# Editing a minibinder against a bacterial CRM domain-containing protein

How does a binder grip a surface where oily and charged groups lie side by side? This site on a bacterial CRM domain-containing protein mixes small nonpolar side chains with acidic ones, across helices and an adjoining loop. Covering nonpolar atoms is generally favorable, but taking water away from a charge is costly unless a polar partner replaces it.

The target sequence is: MLDSKSRSFLTGLASTIPAGIHLGKQGPTEALAVQLATLLERHELVKLKFVDFKDDKKTIAADLSVATASELVRVIGNMAIFYKKNPDPDKRTIRLP

The starting design, a helical minibinder of 83 residues, is: SDPDFVPKEGETEAERAIRRAKRRLAKMAMRLLEEGGSPAALAEAREIVREGEEVVAKYGPDNLLLFRIGNLRRVIAMEEAKQ

Modelled complex:
Amino acid sequence: MLDSKSRSFLTGLASTIPAGIHLGKQGPTEALAVQLATLLERHELVKLKFVDFKDDKKTIAADLSVATASELVRVIGNMAIFYKKNPDPDKRTIRLP
Amino acid sequence: SDPDFVPKEGETEAERAIRRAKRRLAKMAMRLLEEGGSPAALAEAREIVREGEEVVAKYGPDNLLLFRIGNLRRVIAMEEAKQ
């Protein structure tokens, strides 16, 4: 869904923000997915930190993008970057190139 | 049935069944999101959910397997709601 230009742009934006959500030893849970979805609705771009499950980061990040109906922008280091444009055009804060 | 699925050295029957179910659930969820929920695709997705549930029943719960079963159910419901 996202092209490479958009992925690079969003990765650059994400480098300036702290992780808004952490994934710990319980792994991905419904509560974590709801928390991530809520942050995406408010901010459109969210960074998640893996505190645990570091051998499974890419696959778990993909699972969370499915659960939240969001785009997985990139997994880098112990971080996963998620993007979901707000369905209401008036609430969008990020303009893709 | 899945040509890219390769057994791991030293893996038990239970571990292999759980890993295979996890892989199939995730791939089907992504396929529905990318290609949409035709009746045939939704029928296949429901079968994959049922197979994952059978793995849980036979070998016990696994946190990620349970999460992926819920994920695919959610995607199925979303696609059905578009009708």

All structures and changes in binding described here are computed predictions, unconfirmed by measurement. Each variant is made from, and compared with, the best design so far, called the parent sequence.

## Arg74 to Val

What happens when Arg74, on the binder's third helix, becomes Val? The edit is predicted to impair binding. Arginine forms a salt bridge with target Glu30 and rests against target Ala67, whereas valine keeps no lasting contact. It probably lacks both the reach and the charge for this position, and Arg74 stays.

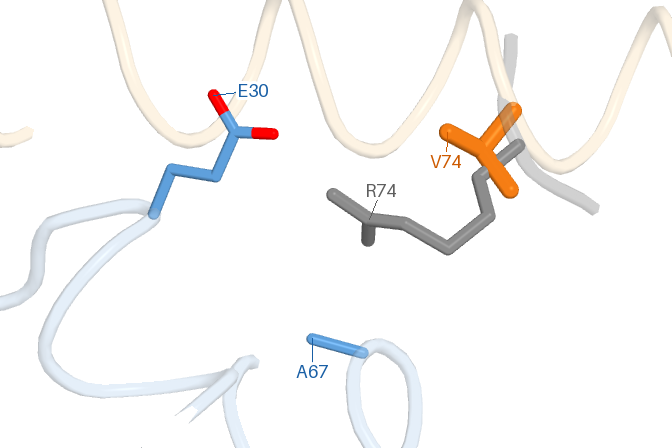
Arg74 to Val beside target Glu30 and Ala67, with the old side chain in gray, the new one in orange and target residues in blue. Here and below, any dashes link polar atoms that lie close in one sampled model; only those that persist from model to model count as bonds in the text.

## Leu33 to Trp and Phe67 to Ser

How does the binder fare with Leu33 changed to Trp and Phe67 to Ser? The pair is expected to hurt badly and is dropped. Leu33, on the first helix, touches target Val66. Phe67, on the third, nestles among target Pro28, Thr29, Glu30, Ala33, Asp63 and Ala67. The variant cannot be placed reliably on the target. Losing the broad ring is a plausible cause, though the bulky tryptophan may contribute.

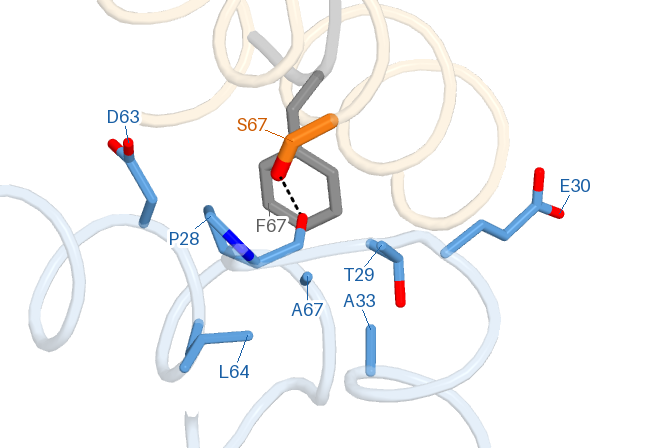
Phe67 to Ser, with target residues including Pro28, Ala33 and Asp63.

## Gly70 to Ala

Does changing Gly70 to Ala, in the binder's third helix, matter? It is predicted to improve binding, and Ala70 joins the parent sequence. Neither residue makes steady contact with the target, but neighboring binder Asn71 gains a hydrogen bond to the backbone of target Ala67. Alanine favors helices more than flexible glycine does, so it may steady this stretch of the binding surface.

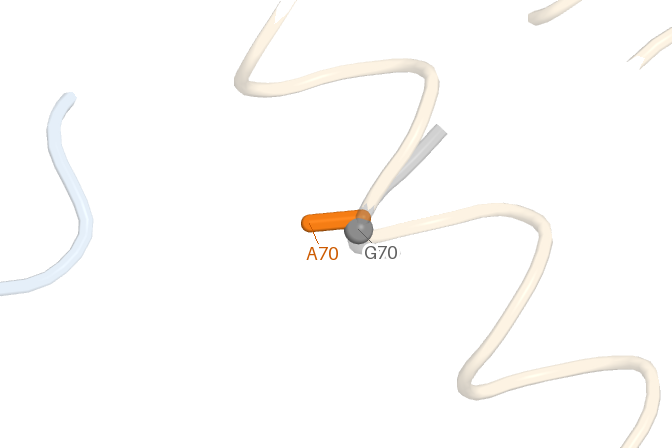
Gly70 to Ala, with no target residue near enough to draw.

## Val6 to Ala and Ala26 to Tyr

What comes of changing binder Val6 to Ala and Ala26 to Tyr? Together they are predicted to improve binding greatly, and both carry forward. Position 6, in a loop, has no stable target contact either way. On the first helix, Ala26 only grazes target Asp63, while tyrosine lies against target Thr59 and Ala62. Binder Met30 also reaches target Ala62, although binder Asn71 loses its hydrogen bond and packing with target Ala67. The ring's added coverage is the likelier explanation, but neither edit is tested alone.

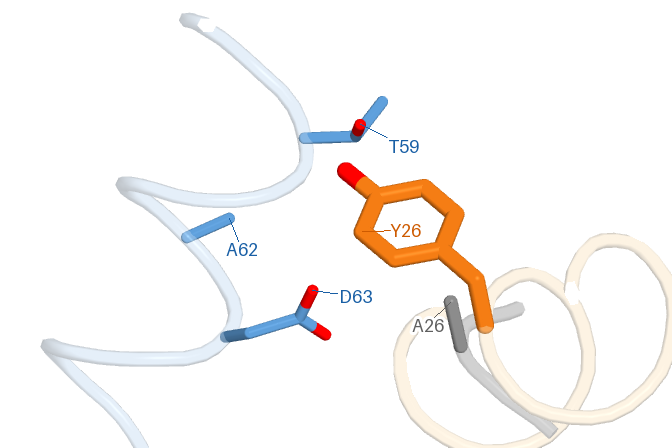
Ala26 to Tyr beside target Thr59, Ala62 and Asp63.

## Leu64 to Lys and Phe67 to Tyr

What if binder Leu64 becomes Lys and Phe67 becomes Tyr? Binding is expected to suffer severely, so neither edit is kept. In the parent sequence, Leu64 sits against target Pro28 and Ile60, and Phe67's contacts now include the target's own Leu64. The variant has no dependable bound arrangement. Both edits bring polar groups into nonpolar contacts, where shedding water may be costly.

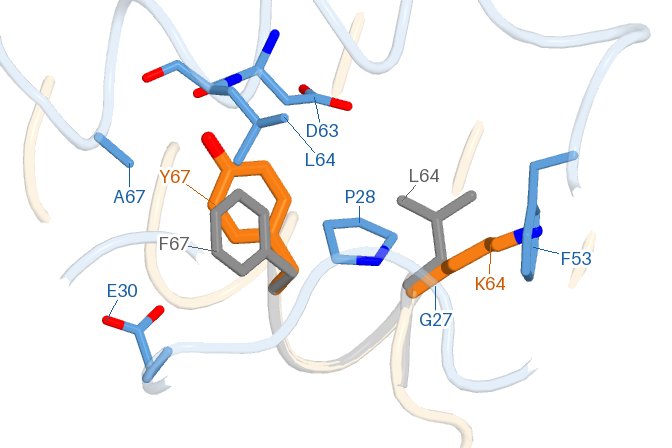
Leu64 to Lys and Phe67 to Tyr, overlaid on the parent's pose near target Pro28, Phe53 and Asp63.

## Asn63 to Leu and Phe67 to Ala

Where does changing binder Asn63 to Leu and Phe67 to Ala lead? It is predicted to impair binding sharply, and the parent sequence stands. Asn63, on the third helix, hydrogen bonds to the backbone of target Gln26. A leucine side chain cannot do that, and alanine leaves most of the ring's space empty. Either loss could explain why no convincing complex emerges.

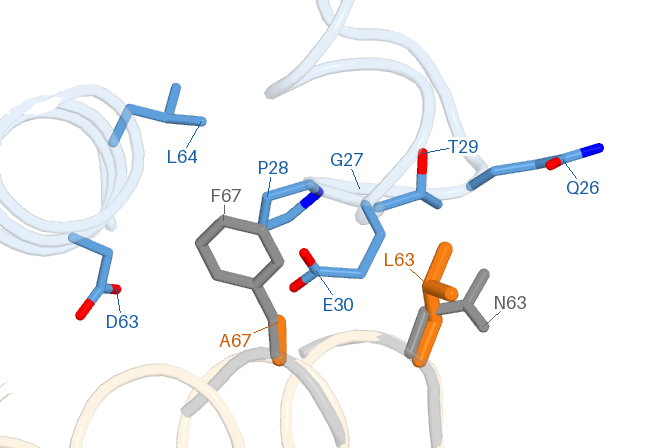
Asn63 to Leu and Phe67 to Ala, overlaid on the parent's pose near target Gln26, Pro28 and Asp63.

## Asn71 to Trp and Arg74 to His

How do Asn71 to Trp and Arg74 to His affect the binder? They are expected to hurt greatly and are discarded. Asn71 hydrogen bonds to the backbone of target Asp63 and touches target Val66, while Arg74 pairs with target Glu30. The variant's placement is uncertain. Tryptophan may crowd the target helix, and histidine, shorter and mostly neutral, is probably a poor substitute in a salt bridge.

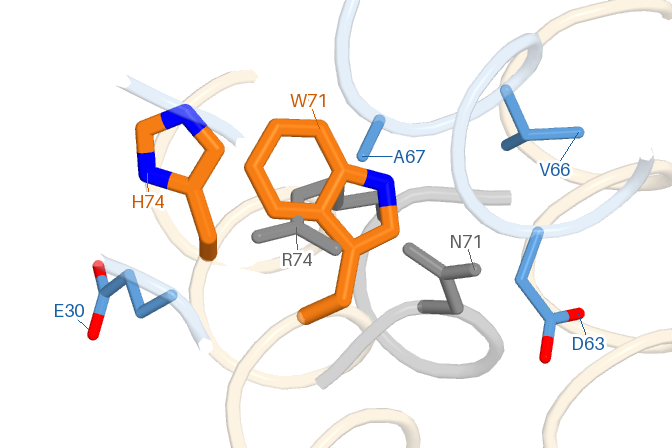
Asn71 to Trp and Arg74 to His beside target Glu30, Asp63, Val66 and Ala67.

## Phe5 to Asp and Pro39 to Lys

What follows from Phe5 to Asp, in a binder loop, and Pro39 to Lys, in its second helix? The combination is predicted to impair binding strongly and is not kept. Neither position holds on to the target before or after, yet contacts shift elsewhere. Binder Tyr26 trades target Thr59 for Val66, binder Met30 leaves target Ala62, and binder Asn63 loses its backbone hydrogen bond. Binder Ala70 and Asn71 gain contact with target Glu30 and Ala67, respectively. The effect seems indirect, and its cause is unclear.

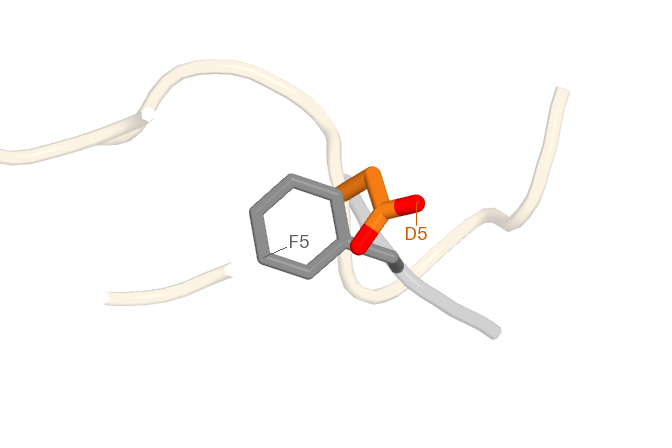
Phe5 to Asp, with the old binder overlaid on the new pose and no target residue near enough to draw.

## Leu33 to Lys and Leu64 to Met

What does changing binder Leu33 to Lys and Leu64 to Met do? It is expected to hurt, so both leucines stay. Leu33 by now only brushes target Val66, whereas lysine hydrogen bonds to target Ser65 and the backbone of target Ser70. Methionine retains the contacts with target Pro28 and Ile60. However, the hydrogen bonds from binder Asn63 to target Gln26 and from binder Arg68 to target Thr59 disappear, as does binder Phe67's contact with target Leu64. These losses apparently outweigh the gains.

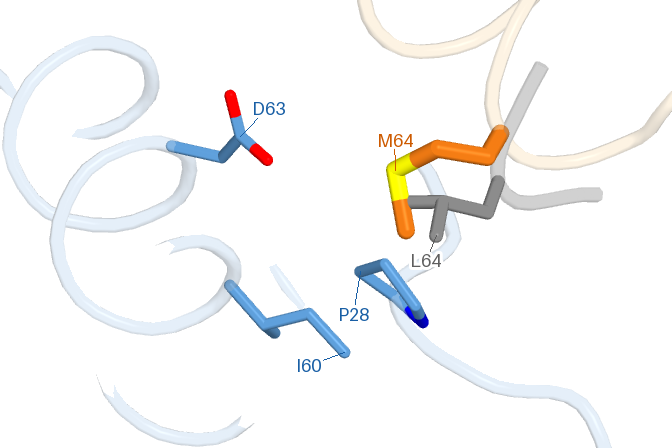
Leu64 to Met beside target Pro28, Ile60 and Asp63.

## Tyr26 to His and Asn63 to Gln

How does the binder respond to Tyr26 to His with Asn63 to Gln? A large impairment of binding is predicted, and the variant is set aside. Histidine keeps target Ala62 and hydrogen bonds to target Asp63, but gives up target Thr59. Glutamine preserves the backbone bond to target Gln26 and also leans on that residue. Meanwhile, binder Phe67 loses target Glu30 and Ala67, and binder Met30 loses target Ala62. The new contacts may come at the price of a poorer overall fit.

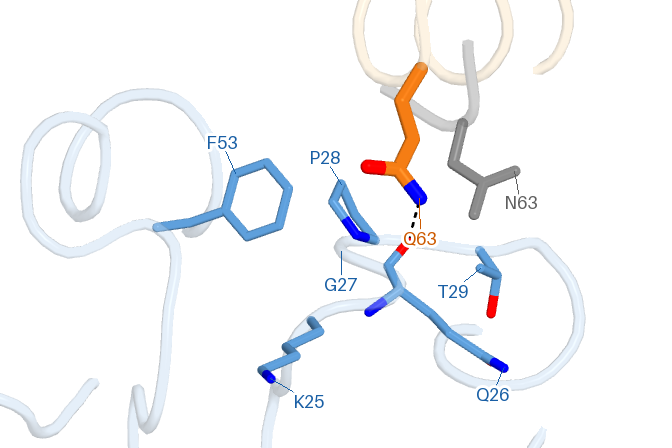
Asn63 to Gln, with target residues including Lys25, Gln26 and Pro28.

## Leu64 to His and Phe67 to Ile

What about binder Leu64 to His together with Phe67 to Ile? These edits are expected to hurt severely and are left behind. No trustworthy bound structure results. Isoleucine is nonpolar, but its branched shape may not replace a flat ring, and polar histidine may suit target Pro28 and Ile60 less well than leucine does.

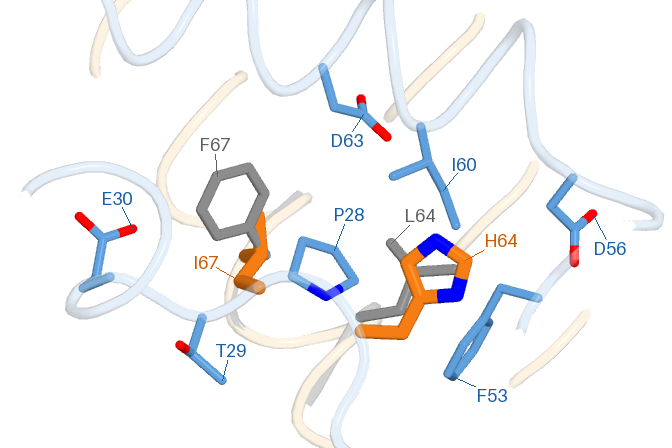
Leu64 to His and Phe67 to Ile, overlaid on the parent's pose near target Pro28, Ile60 and Asp63.

## Asn71 to Tyr and Arg74 to Tyr

What if binder Asn71 and Arg74 both become Tyr? This is predicted to impair binding greatly, and neither edit survives. The variant finds no clear position on the target. As with tryptophan and histidine here, rings seem ill suited to replacing a compact backbone hydrogen bond and a salt bridge, although the two effects cannot be separated.

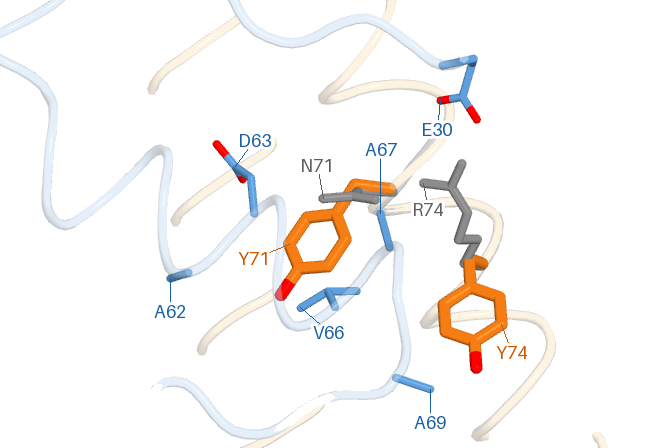
Asn71 to Tyr and Arg74 to Tyr, overlaid on the parent's pose near target Glu30, Asp63 and Val66.

## Phe67 to Tyr

What does binder Phe67 to Tyr do by itself? It is expected to hurt badly, so phenylalanine remains. A single added hydroxyl leaves the binding arrangement unresolved. The original ring fits between the target's loop and helices, where there may be neither room nor a hydrogen bond partner for that oxygen.

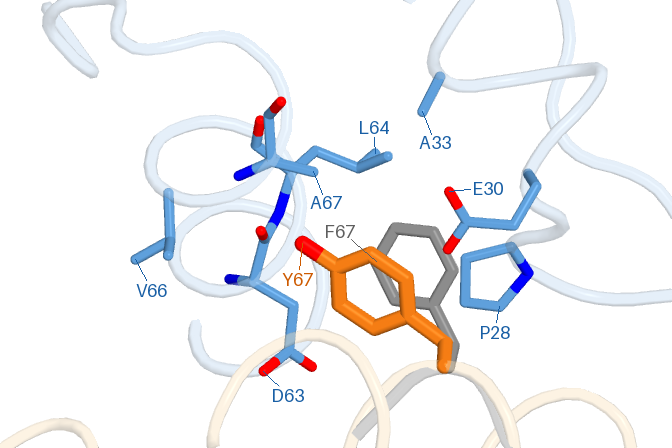
Phe67 to Tyr, overlaid on the parent's pose near target Pro28, Ala33, Leu64 and Ala67.

## Arg68 to Val

How does Arg68 to Val, on the binder's third helix, turn out? It is predicted to impair binding severely and is rejected. Arginine hydrogen bonds to target Thr59 and lies along target Asp63, forming a salt bridge with it. Valine can supply neither polar interaction, which may be why the variant has no reliable placement.

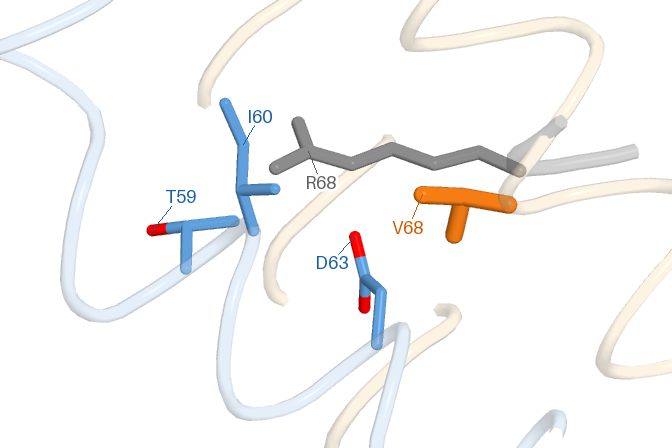
Arg68 to Val beside target Thr59, Ile60 and Asp63.

## Met30 to Val and Phe67 to Gly

What results from binder Met30 to Val and Phe67 to Gly? The pair is expected to hurt greatly, leaving the parent sequence unchanged. No well-defined complex is obtained. Valine may fall short of target Ala62, which Met30 touches from the first helix, but removing the whole side chain at position 67 is probably the greater disruption.

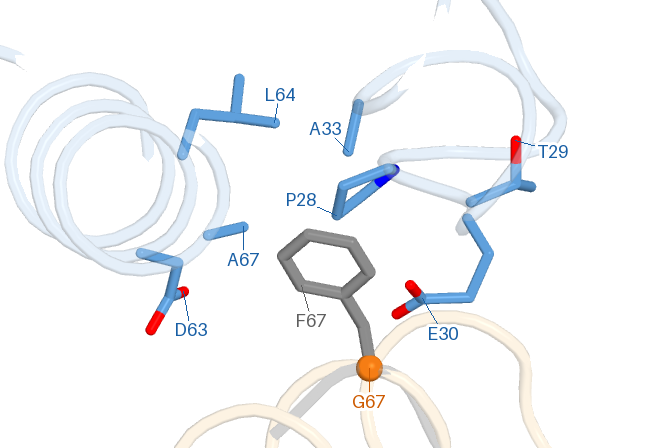
Phe67 to Gly, overlaid on the parent's pose near target Pro28, Glu30, Ala33 and Leu64.

## Pro3 to Glu and Ala29 to Met

What is the effect of binder Pro3 to Glu with Ala29 to Met? The edits are expected to help, and both enter the parent sequence. Loop position 3 has no persistent target contact in either form. Ala29, on the first helix, has none either, but methionine reaches target Val66, while binder Met30 lets go of target Ala62. A flexible nonpolar chain covering valine plausibly explains the gain, though Glu3 may contribute.

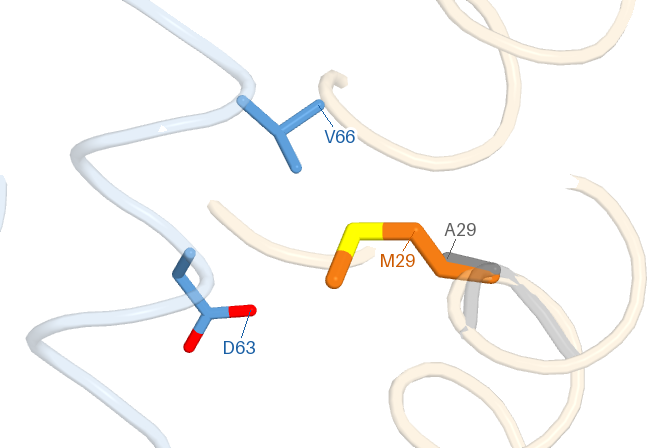
Ala29 to Met beside target Asp63 and Val66.

## Phe67 to Tyr alongside Glu3 and Met29

How does Phe67 to Tyr behave in this updated binder? It is again predicted to impair binding strongly and is dropped. This time the complex can be modelled: tyrosine keeps target Pro28, Thr29 and Asp63 but loses target Glu30, Ala33, Leu64 and Ala67. That pattern suggests the hydroxyl prevents the ring from seating fully.

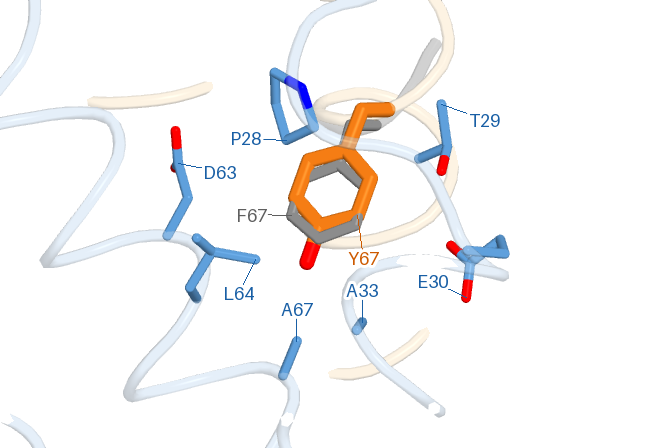
Phe67 to Tyr, with target residues including Pro28, Thr29, Ala33 and Asp63.

## Arg68 to Leu

What happens if binder Arg68 becomes Leu? The edit is expected to hurt greatly, and arginine stays. Leucine merely skims target Thr59 and Asp63, without the hydrogen bond or salt bridge. Some contacts appear elsewhere, including a hydrogen bond from binder Asn71 to target Asp63, but binder Leu64 loses target Pro28, and binder Phe67 loses target Glu30 and Ala33. Taken with valine, this suggests that nonpolar bulk cannot replace arginine's reach and charge.

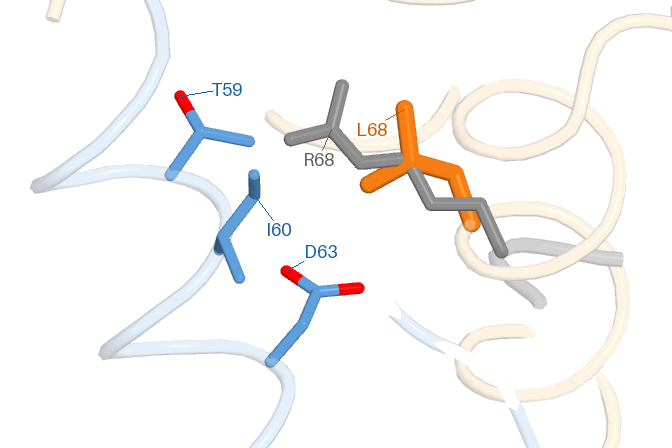
Arg68 to Leu beside target Thr59, Ile60 and Asp63.

## What this target wants from a binder

The best design combines Pro3 to Glu, Val6 to Ala, Ala26 to Tyr, Ala29 to Met and Gly70 to Ala. It is predicted to bind far better than the start, with a confidently modelled interface.

Its sequence is: SDEDFAPKEGETEAERAIRRAKRRLYKMMMRLLEEGGSPAALAEAREIVREGEEVVAKYGPDNLLLFRIANLRRVIAMEEAKQ

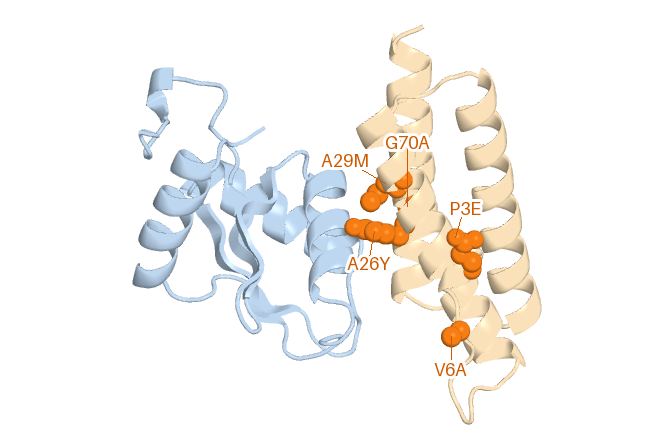
The whole final complex, with the target in pale blue, the binder in pale orange and side chains that differ from the start as orange spheres.

The predictions favor an interface carried by the binder's third helix, with phenylalanine at position 67 between the target's loop and helices, and nonpolar Leu64 against target Pro28 and Ile60. Long, positive side chains meet the acids: binder Arg68 pairs with target Asp63, and binder Arg74 with target Glu30. The binder's compact Asn63 and Asn71 bond to the target backbone, although they, like Leu64, are changed only in paired edits.

Around this core, the predictions favor helix-forming alanine at binder position 70 and larger side chains on the first helix, with Tyr26 over target Thr59, Ala62 and Asp63, and Met29 over target Val66. Each of those last two arrives with a loop edit, so its individual benefit is inferred.

The predictions argue against adding a hydroxyl to binder Phe67 or trading either arginine for a nonpolar residue. Paired edits also caution against removing the Phe67 ring, placing rings at binder positions 71 and 74, or assuming that positions outside the interface are free to change.